An aspartate sits among the valine and methionine side chains of one helix, a negative charge at the edge of a hydrophobic patch. It belongs to the target, a bacterial SCP2 domain-containing protein, and the binder facing it is a nanobody. All structures and effects on binding described here are computed predictions, not measurements.

Target sequence: MAKINFAKGAKKAGLAVMMADMIKANLKQKPEREKDLNALNGNIYLHAEDAEVDMTMVFKNGSLTVYRGKVGDPMISIAADSVTLLDLANISIKFGLPFYFDARGLAILWKLLTRQLKLKGLITHPIALTRFTKLMSVR

Starting nanobody: QLQLVESGGGLVQAGGSLRLSCTASGSTYLMGWFRQGPGKEREFVAYIRWDDGSTYYADSVKGRFTISRDNAKNTLYLQMNSLKSEDTAVYYCAALDYSDDEPPIVWGKGTRVTVSS

This is the structural model for those sequences.
Amino acid sequence: MAKINFAKGAKKAGLAVMMADMIKANLKQKPEREKDLNALNGNIYLHAEDAEVDMTMVFKNGSLTVYRGKVGDPMISIAADSVTLLDLANISIKFGLPFYFDARGLAILWKLLTRQLKLKGLITHPIALTRFTKLMSVR
Amino acid sequence: QLQLVESGGGLVQAGGSLRLSCTASGSTYLMGWFRQGPGKEREFVAYIRWDDGSTYYADSVKGRFTISRDNAKNTLYLQMNSLKSEDTAVYYCAALDYSDDEPPIVWGKGTRVTVSS
Repeated sequence: MAKINFAKGAKKAGLAVMMADMIKANLKQKPEREKDLNALNGNIYLHAEDAEVDMTMVFKNGSLTVYRGKVGDPMISIAADSVTLLDLANISIKFGLPFYFDARGLAILWKLLTRQLKLKGLITHPIALTRFTKLMSVR
Repeated sequence: QLQLVESGGGLVQAGGSLRLSCTASGSTYLMGWFRQGPGKEREFVAYIRWDDGSTYYADSVKGRFTISRDNAKNTLYLQMNSLKSEDTAVYYCAALDYSDDEPPIVWGKGTRVTVSS
């Protein structure tokens, strides 16, 4: 079974395909991130406010399946414009953890504080959020 | 030090056509088009997959816009047909840079498209 799959109709959400391809590229370039993929289990919901596009990334058994729309009961929900969702890729990873105290990380924190980036599940699923951030990061 | 340079923007009447170009200074991995209209946030327009050339579009531009690329020239294109006033925006290309230690998502400076009624 391929590591990254698309459910029927998911490829109609072009941003979702681009984000999934980014994770695929990150796994090729940084194979150590495969352990983060293998450890994730659950649904992560993403909403691109500018495009009004919904997607759910379902992590199970070391694979990712991308769905269009909201699927199941997501452990983490992220809403932002599409540019901000892509900017998650610019978060640095240092000592195996996200690092926010450079220019790009601080910009993401500012968007969170000003609610340009809306996040649910930080308190309840911090480890899952950390692993997802590492998968999204090209750094 | 990947740089992306957009060109081809301008003033065009509704119903008209324009072709935008984005030339990359080096190797790119993911390339797509985004736009920012007056008073709006930057939004996704189109994406072309690097491995099989499949194309994906925002619903607002499907059937009117065509993304393509010329790998020999490191150039991404956006053919815009049947332009509407709501297509007025600054158009940006974005790409991942896998040949650089710097942050890998790179944005161009943008090219302005104005569609008059």

Residues are numbered sequentially along each chain, not by an antibody scheme. Each round edits the best design so far.

## Round 1: L30D

In this model, L30D appears to leave the binder far worse at binding than the starting design. Binder Leu30, in the CDR1 loop, rests against target Asp21 and Met22, and with aspartate there the binder has no reliable placement. The edit probably both removes hydrophobic contact and sets one negative charge against another.

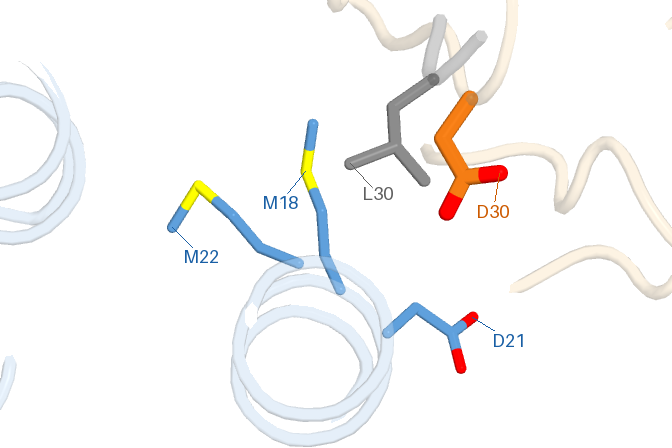
L30D overlaid on the earlier pose near target Met18, Asp21 and Met22, with the old side chain gray, the new one orange and target residues blue. Here and below, any dashes link polar atoms that lie close in one sampled model; the text counts only contacts that most of the models share.

## Round 2: R49L+L96H

The binder bearing R49L+L96H is predicted to stick far worse than the starting design. Binder Arg49, in CDR2, forms a salt bridge with target Asp21, while binder Leu96, in CDR3, touches target Val138. The variant finds no dependable pose. Losing the bridge or putting a polar ring against valine could each be responsible.

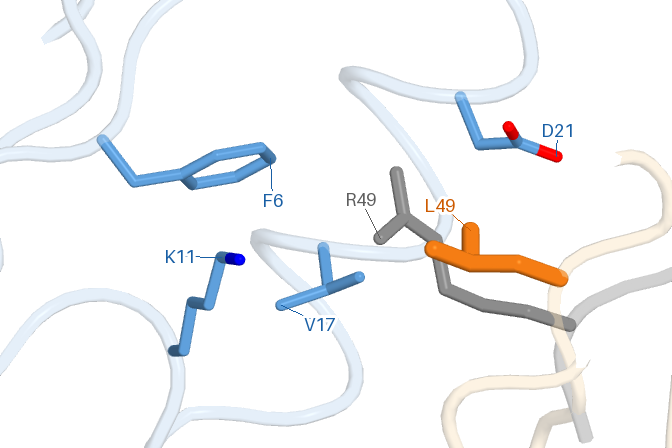
R49L with target Phe6, Lys11, Val17 and Asp21.

## Round 3: Y47K

Compared with the starting design, the binder carrying Y47K shows a large loss of predicted affinity. Binder Tyr47, at the start of CDR2, lies across target Val17, Met18 and Asp21 and hydrogen-bonds to that aspartate. Lysine could in principle pair with the acid, yet no convincing complex emerges, suggesting that charge cannot replace the ring and its hydroxyl.

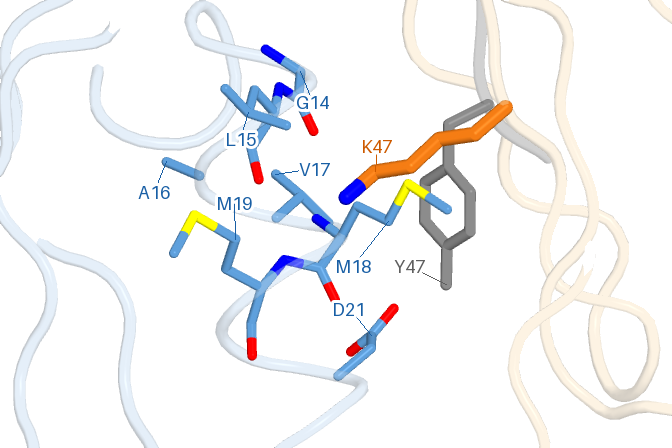
Y47K overlaid on the earlier pose near target Val17, Met18 and Asp21.

## Round 4: Y56D+P103D

Against the starting design, the Y56D+P103D variant loses heavily on predicted affinity. Binder Tyr56, at the far end of CDR2, covers target Lys11, Gly14 and Val17, whereas binder Pro103 in CDR3 only grazes target Asn90 and Arg139. The variant's placement is uncertain. An acid may suit the surface around the target's valine poorly, or losing proline may loosen CDR3.

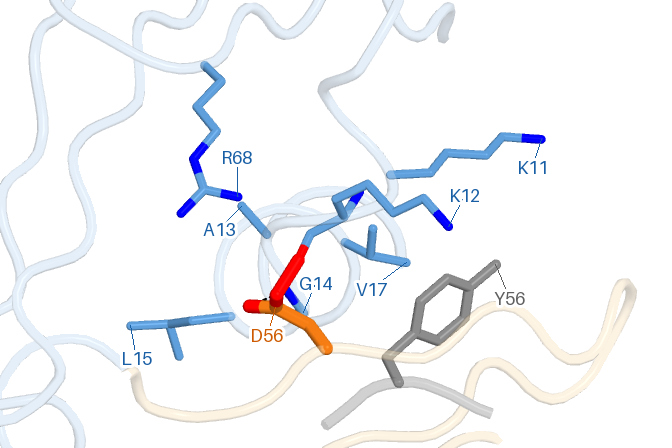
Y56D with target Lys11, Gly14 and Val17.

## Round 5: Y47W+Y98A

If the binder takes on Y47W+Y98A, its engagement with the target is expected to be severely impaired. Binder Tyr47 hydrogen-bonds to target Asp21, and binder Tyr98 in CDR3 does the same with target Asn26 while leaning on target Ala25 and Gln29. Tryptophan adds bulk, alanine removes a ring, and neither has a hydroxyl. No trustworthy pose remains, and the two effects cannot be separated.

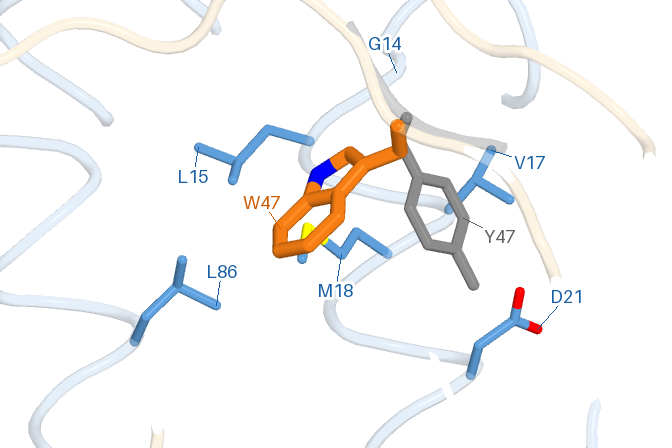
Y47W overlaid on the earlier pose near target Val17, Met18 and Asp21.

## Round 6: Y29N+Y47K

Given Y29N+Y47K, the model expects greatly diminished binding, so the starting design stays. Binder Tyr29 in CDR1 touches target Ala25, and binder Tyr47 spans target Val17, Met18 and Asp21. The variant cannot be placed with confidence. Y47K already does this alone, so all that can be said of Y29N is that it brings no rescue.

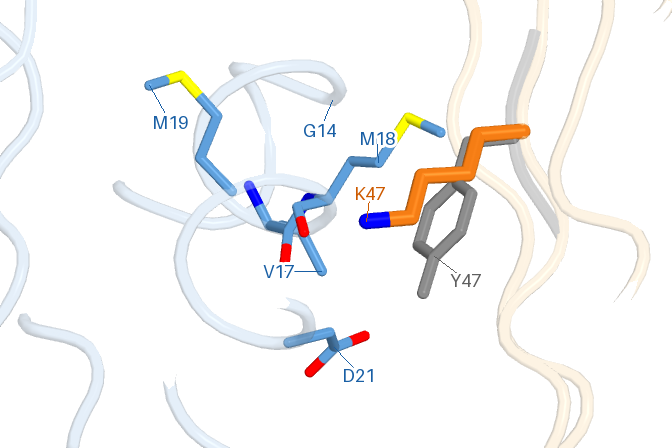
Y47K overlaid on the earlier pose near target Gly14, Val17, Met18 and Asp21.

## Round 7: P104K

In this model, P104K appears to leave the binder better at binding, and the edit is carried forward. Binder Pro104 in CDR3 only brushes target Asn90 and Val138. The new lysine lies near the target's Arg104, a like charge. Binder Phe34 gains contact with target Val83, while binder Phe44 and Ile105 lose target Leu15 and Leu86, respectively. These contacts do not explain the gain, though removing proline may let the loop settle differently.

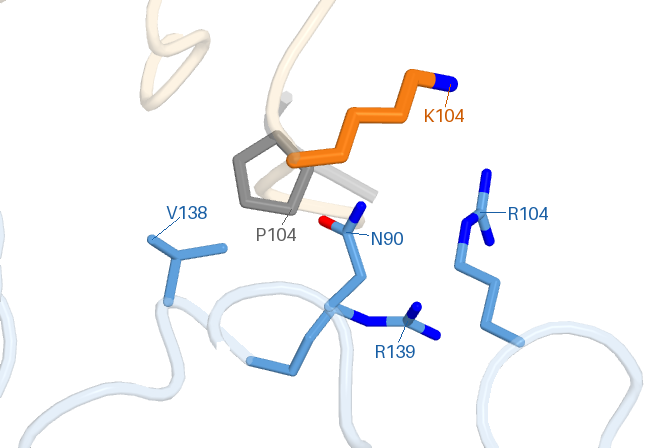
P104K with target Asn90, Arg104, Val138 and Arg139.

## Round 8: R49K+Y56N

The binder bearing R49K+Y56N is predicted to stick worse than the best design so far. At binder position 49, lysine keeps arginine's salt bridge to target Asp21 and its contact with target Val17. Binder Asn56 still meets target Gly14 and Val17 but no longer reaches Lys11. Keeping the bridge is evidently not enough, although either edit could cause the loss.

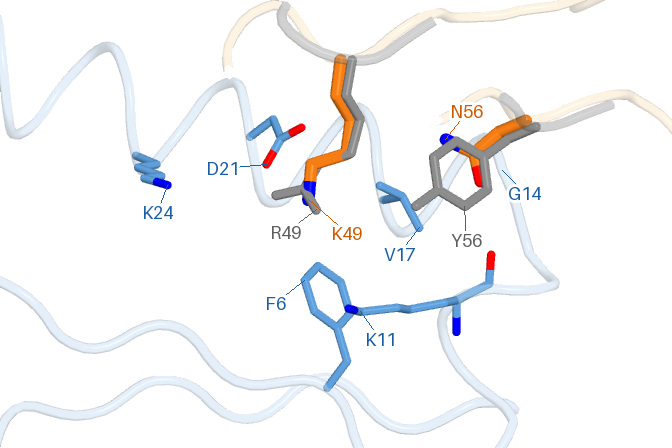
R49K+Y56N with target Lys11, Gly14, Val17 and Asp21.

## Round 9: L30I+L96I

Compared with the best design so far, the binder carrying L30I+L96I shows a gain in predicted affinity, and both edits are kept. Binder residue 30 stays on target Asp21 and trades target Met22 for Met18. Binder residue 96 keeps target Val138 and picks up Met22. Among other shifts, binder Phe44 regains target Leu15, binder Lys62 hydrogen-bonds to the backbone of target Lys12, and binder Phe34 loses target Val83. Isoleucine branches closer to the backbone than leucine and may fit the methionines better, but the credit belongs to the pair.

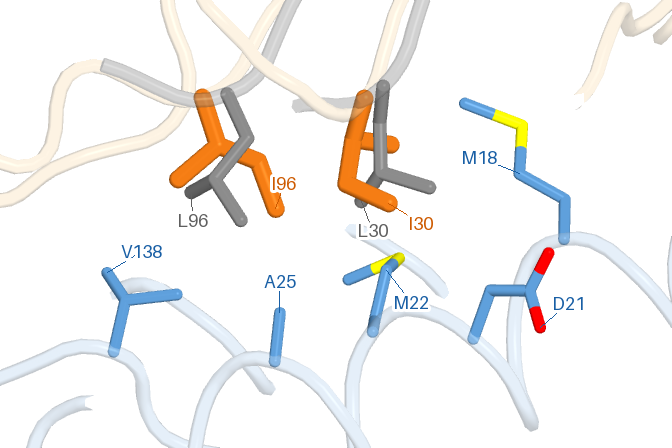
L30I+L96I with target Met18, Asp21, Met22 and Val138.

## Round 10: Y56D+E102I

Against the best design so far, the Y56D+E102I variant loses by a wide margin on predicted affinity. Binder Tyr56 lies on target Lys11, Gly14 and Val17, while binder Glu102 in CDR3 scarcely reaches target Arg139. As in round 4, no reliable pose results. That casts suspicion on the shared Y56D, although neither round isolates it.

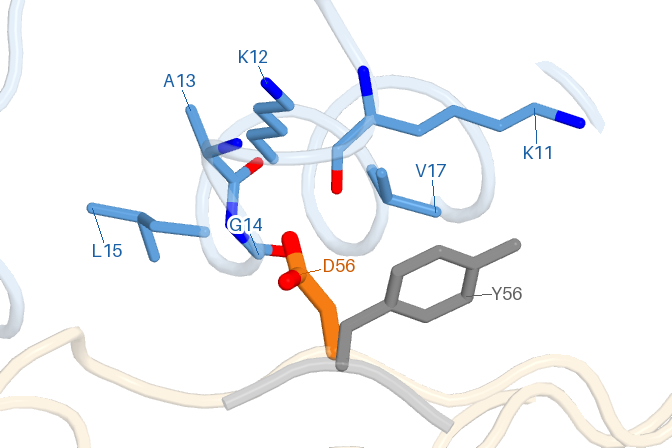
Y56D overlaid on the earlier pose near target Lys11, Gly14 and Val17.

## Round 11: P103E

If the binder takes on P103E, its engagement is expected to be impaired relative to the best design so far. Binder Pro103 now rests on target Val138. Glutamate keeps that contact and adds a salt bridge to target Lys30, so the contacts do not account for the loss. Proline's rigidity may be worth more here than an ion pair.

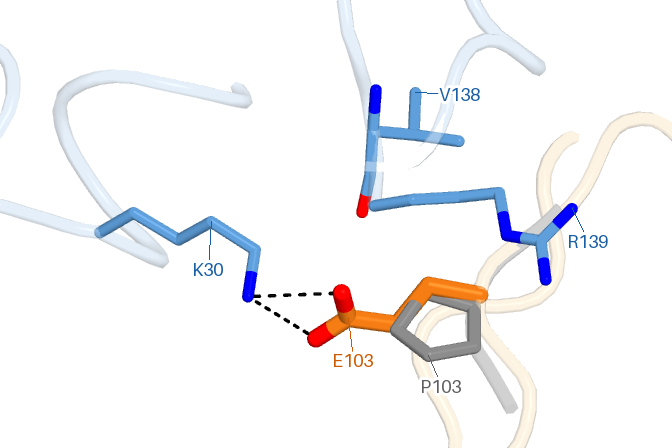
P103E with target Lys30, Val138 and Arg139.

## Round 12: Y56A+I105V

Given Y56A+I105V, the model expects improved binding, and both edits are carried forward. Binder Ala56 keeps target Gly14 but gives up Lys11 and Val17, and binder Asp52 now forms a salt bridge with that lysine. In CDR3, binder Val105 retains contact with target Leu86 and a backbone hydrogen bond to target Asn90, and leans on Asn90 instead of Ala89. Binder Ile30 also reaches target Met22. Removing the tyrosine ring may make room for the new bridge, though this round cannot separate the edits.

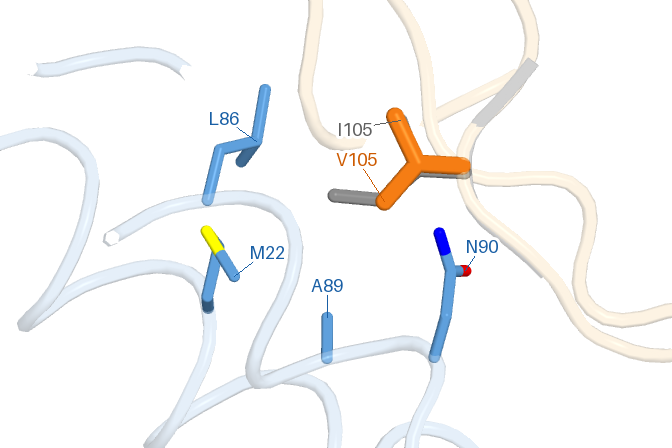
I105V with target Met22, Leu86, Ala89 and Asn90.

## Round 13: Y47R+D52E

In this model, Y47R+D52E appears to leave the binder far worse at binding than the best design so far. The edits replace binder Tyr47, on target Val17, Met18 and Asp21, and lengthen binder Asp52, the partner of target Lys11. The variant has no credible pose. The resemblance to Y47K points toward the arginine, but the longer acid may contribute.

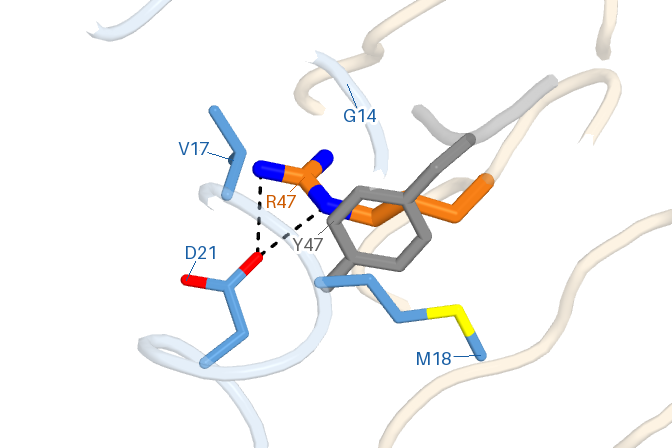
Y47R with target Gly14, Val17, Met18 and Asp21.

## Round 14: R49L

The binder bearing R49L is predicted to stick far worse than the best design so far. Binder Arg49 lies against target Phe6 and Val17 and bridges to target Asp21. Leucine could offer hydrophobic contact but no charge, and the binder loses its defined placement. The bridge and arginine's long reach seem to outweigh any repulsion from nearby target Lys11 and Lys24.

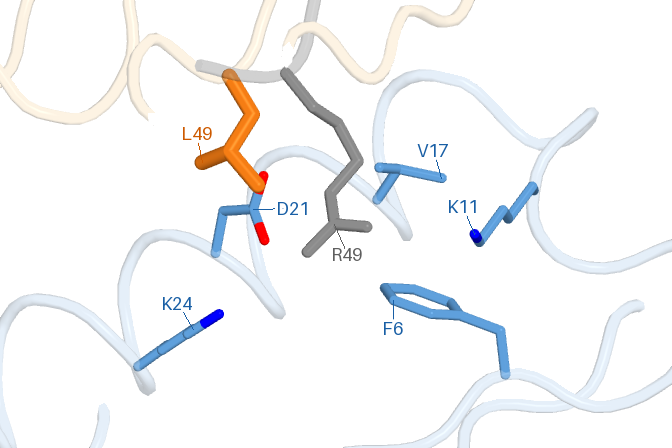
R49L overlaid on the earlier pose near target Phe6, Lys11, Val17, Asp21 and Lys24.

## Round 15: G32K

Compared with the best design so far, the binder carrying G32K shows a large loss of predicted affinity. Binder Gly32, just past the CDR1 loop, makes only faint contact with target Met18, and the lysine variant cannot be placed reliably. There is probably no room for a long, charged side chain beside this methionine.

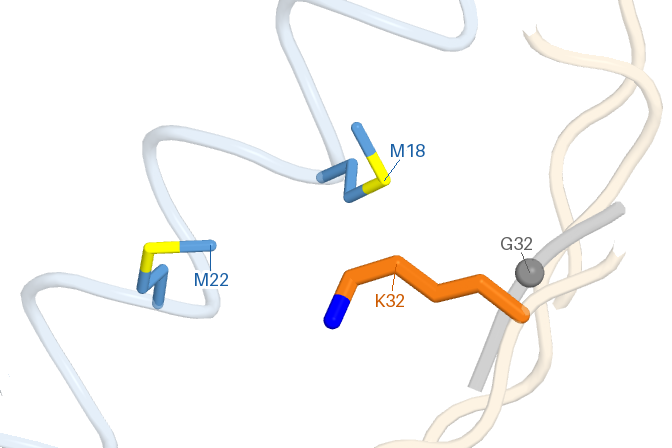
G32K with target Met18 and Met22.

## Round 16: Y47F+D51W

Against the best design so far, the Y47F+D51W variant loses heavily on predicted affinity. Phenylalanine keeps the ring of binder Tyr47 but lacks the hydroxyl that bonds to target Asp21. Bulky, neutral tryptophan replaces binder Asp51, the salt-bridge partner of target Lys24. The resulting pose is uncertain, and either change could be the cause.

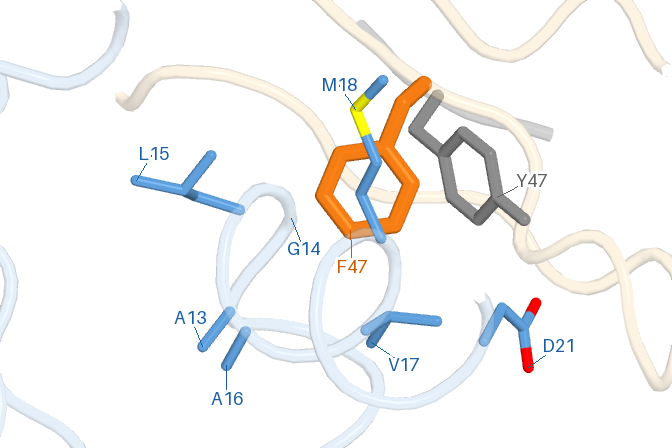
Y47F overlaid on the earlier pose near target Val17, Met18 and Asp21.

## Round 17: A56Y

If the binder takes on A56Y, its engagement is expected to be impaired, so alanine stays. Restored binder Tyr56 touches target Lys11 and Val17 again, as well as Gly14, but the bridge from binder Asp52 to target Lys11 disappears. This reversal isolates position 56 and supports the idea that the ring costs a better interaction than it supplies.

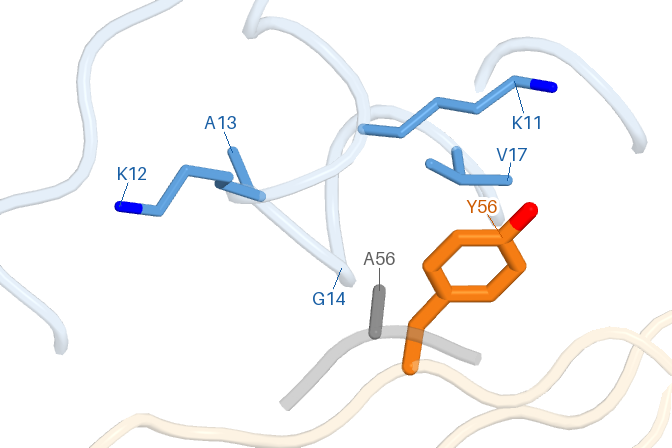
A56Y with target Lys11, Gly14 and Val17.

## Round 18: I30V+V105L

Given I30V+V105L, the model expects essentially unaltered binding, and the edits are not kept. Binder Val30 touches target Met18, Asp21 and Met22, just as isoleucine does. Binder Leu105 keeps target Leu86 and the backbone hydrogen bond to target Asn90, but no longer packs against the latter. Binder Glu102 loses a salt bridge to target Arg104, and binder Trp107 loses target Leu86, with no evident net cost. Both positions seem to tolerate modest aliphatic changes, at least together.

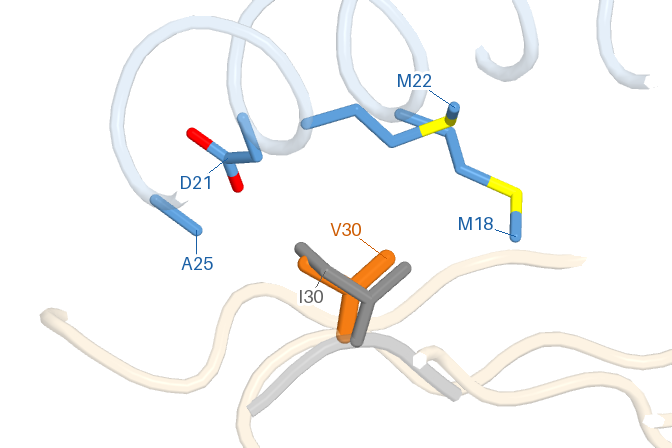
I30V with target Met18, Asp21, Met22 and Ala25.

## What the target wants

The best design overall comes from round 12 and carries L30I+Y56A+L96I+P104K+I105V. It is predicted to bind far better than the start, with a confidently modelled interface.

Final nanobody: QLQLVESGGGLVQAGGSLRLSCTASGSTYIMGWFRQGPGKEREFVAYIRWDDGSTAYADSVKGRFTISRDNAKNTLYLQMNSLKSEDTAVYYCAAIDYSDDEPKVVWGKGTRVTVSS

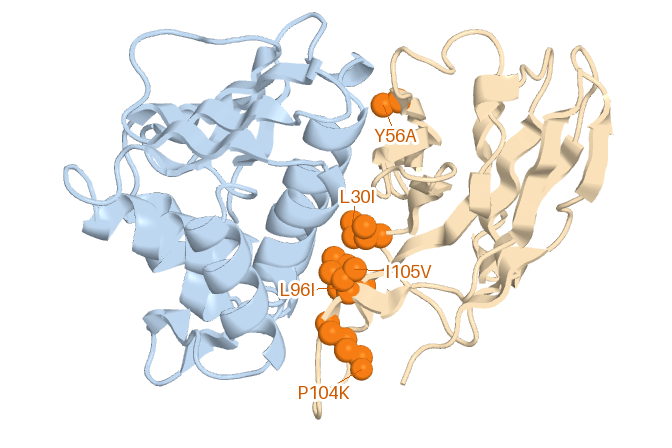
The whole final complex, with the target pale blue, the binder pale orange and the side chains that differ from the start as orange spheres.

The predictions favor a binder organized around target Asp21, with binder Tyr47 supplying a hydrogen bond and binder Arg49 a salt bridge while both cover neighboring hydrophobic surface. Binder Asp51 and Asp52 pair with target Lys24 and Lys11, and alanine is preferred to tyrosine at binder position 56, apparently because it allows the Lys11 pairing.

They also favor branched aliphatic side chains at binder positions 30, 96 and 105, which between them meet target Met18, Met22, Leu86 and Val138. Binder Phe34, Phe44 and Trp107 extend this hydrophobic face, though no edit tests them. In the binder's CDR3, Tyr98 hydrogen-bonds to target Asn26, proline is preferred to glutamate at 103, and lysine is preferred to proline at 104.

On the binder, the predictions argue against an acid at 30, a positive charge at 47, lysine in place of Gly32 and leucine in place of Arg49, and less certainly against an acid at 56. They also caution against adding contacts for their own sake, since both P103E and A56Y gain contacts at the edited position and lower predicted affinity.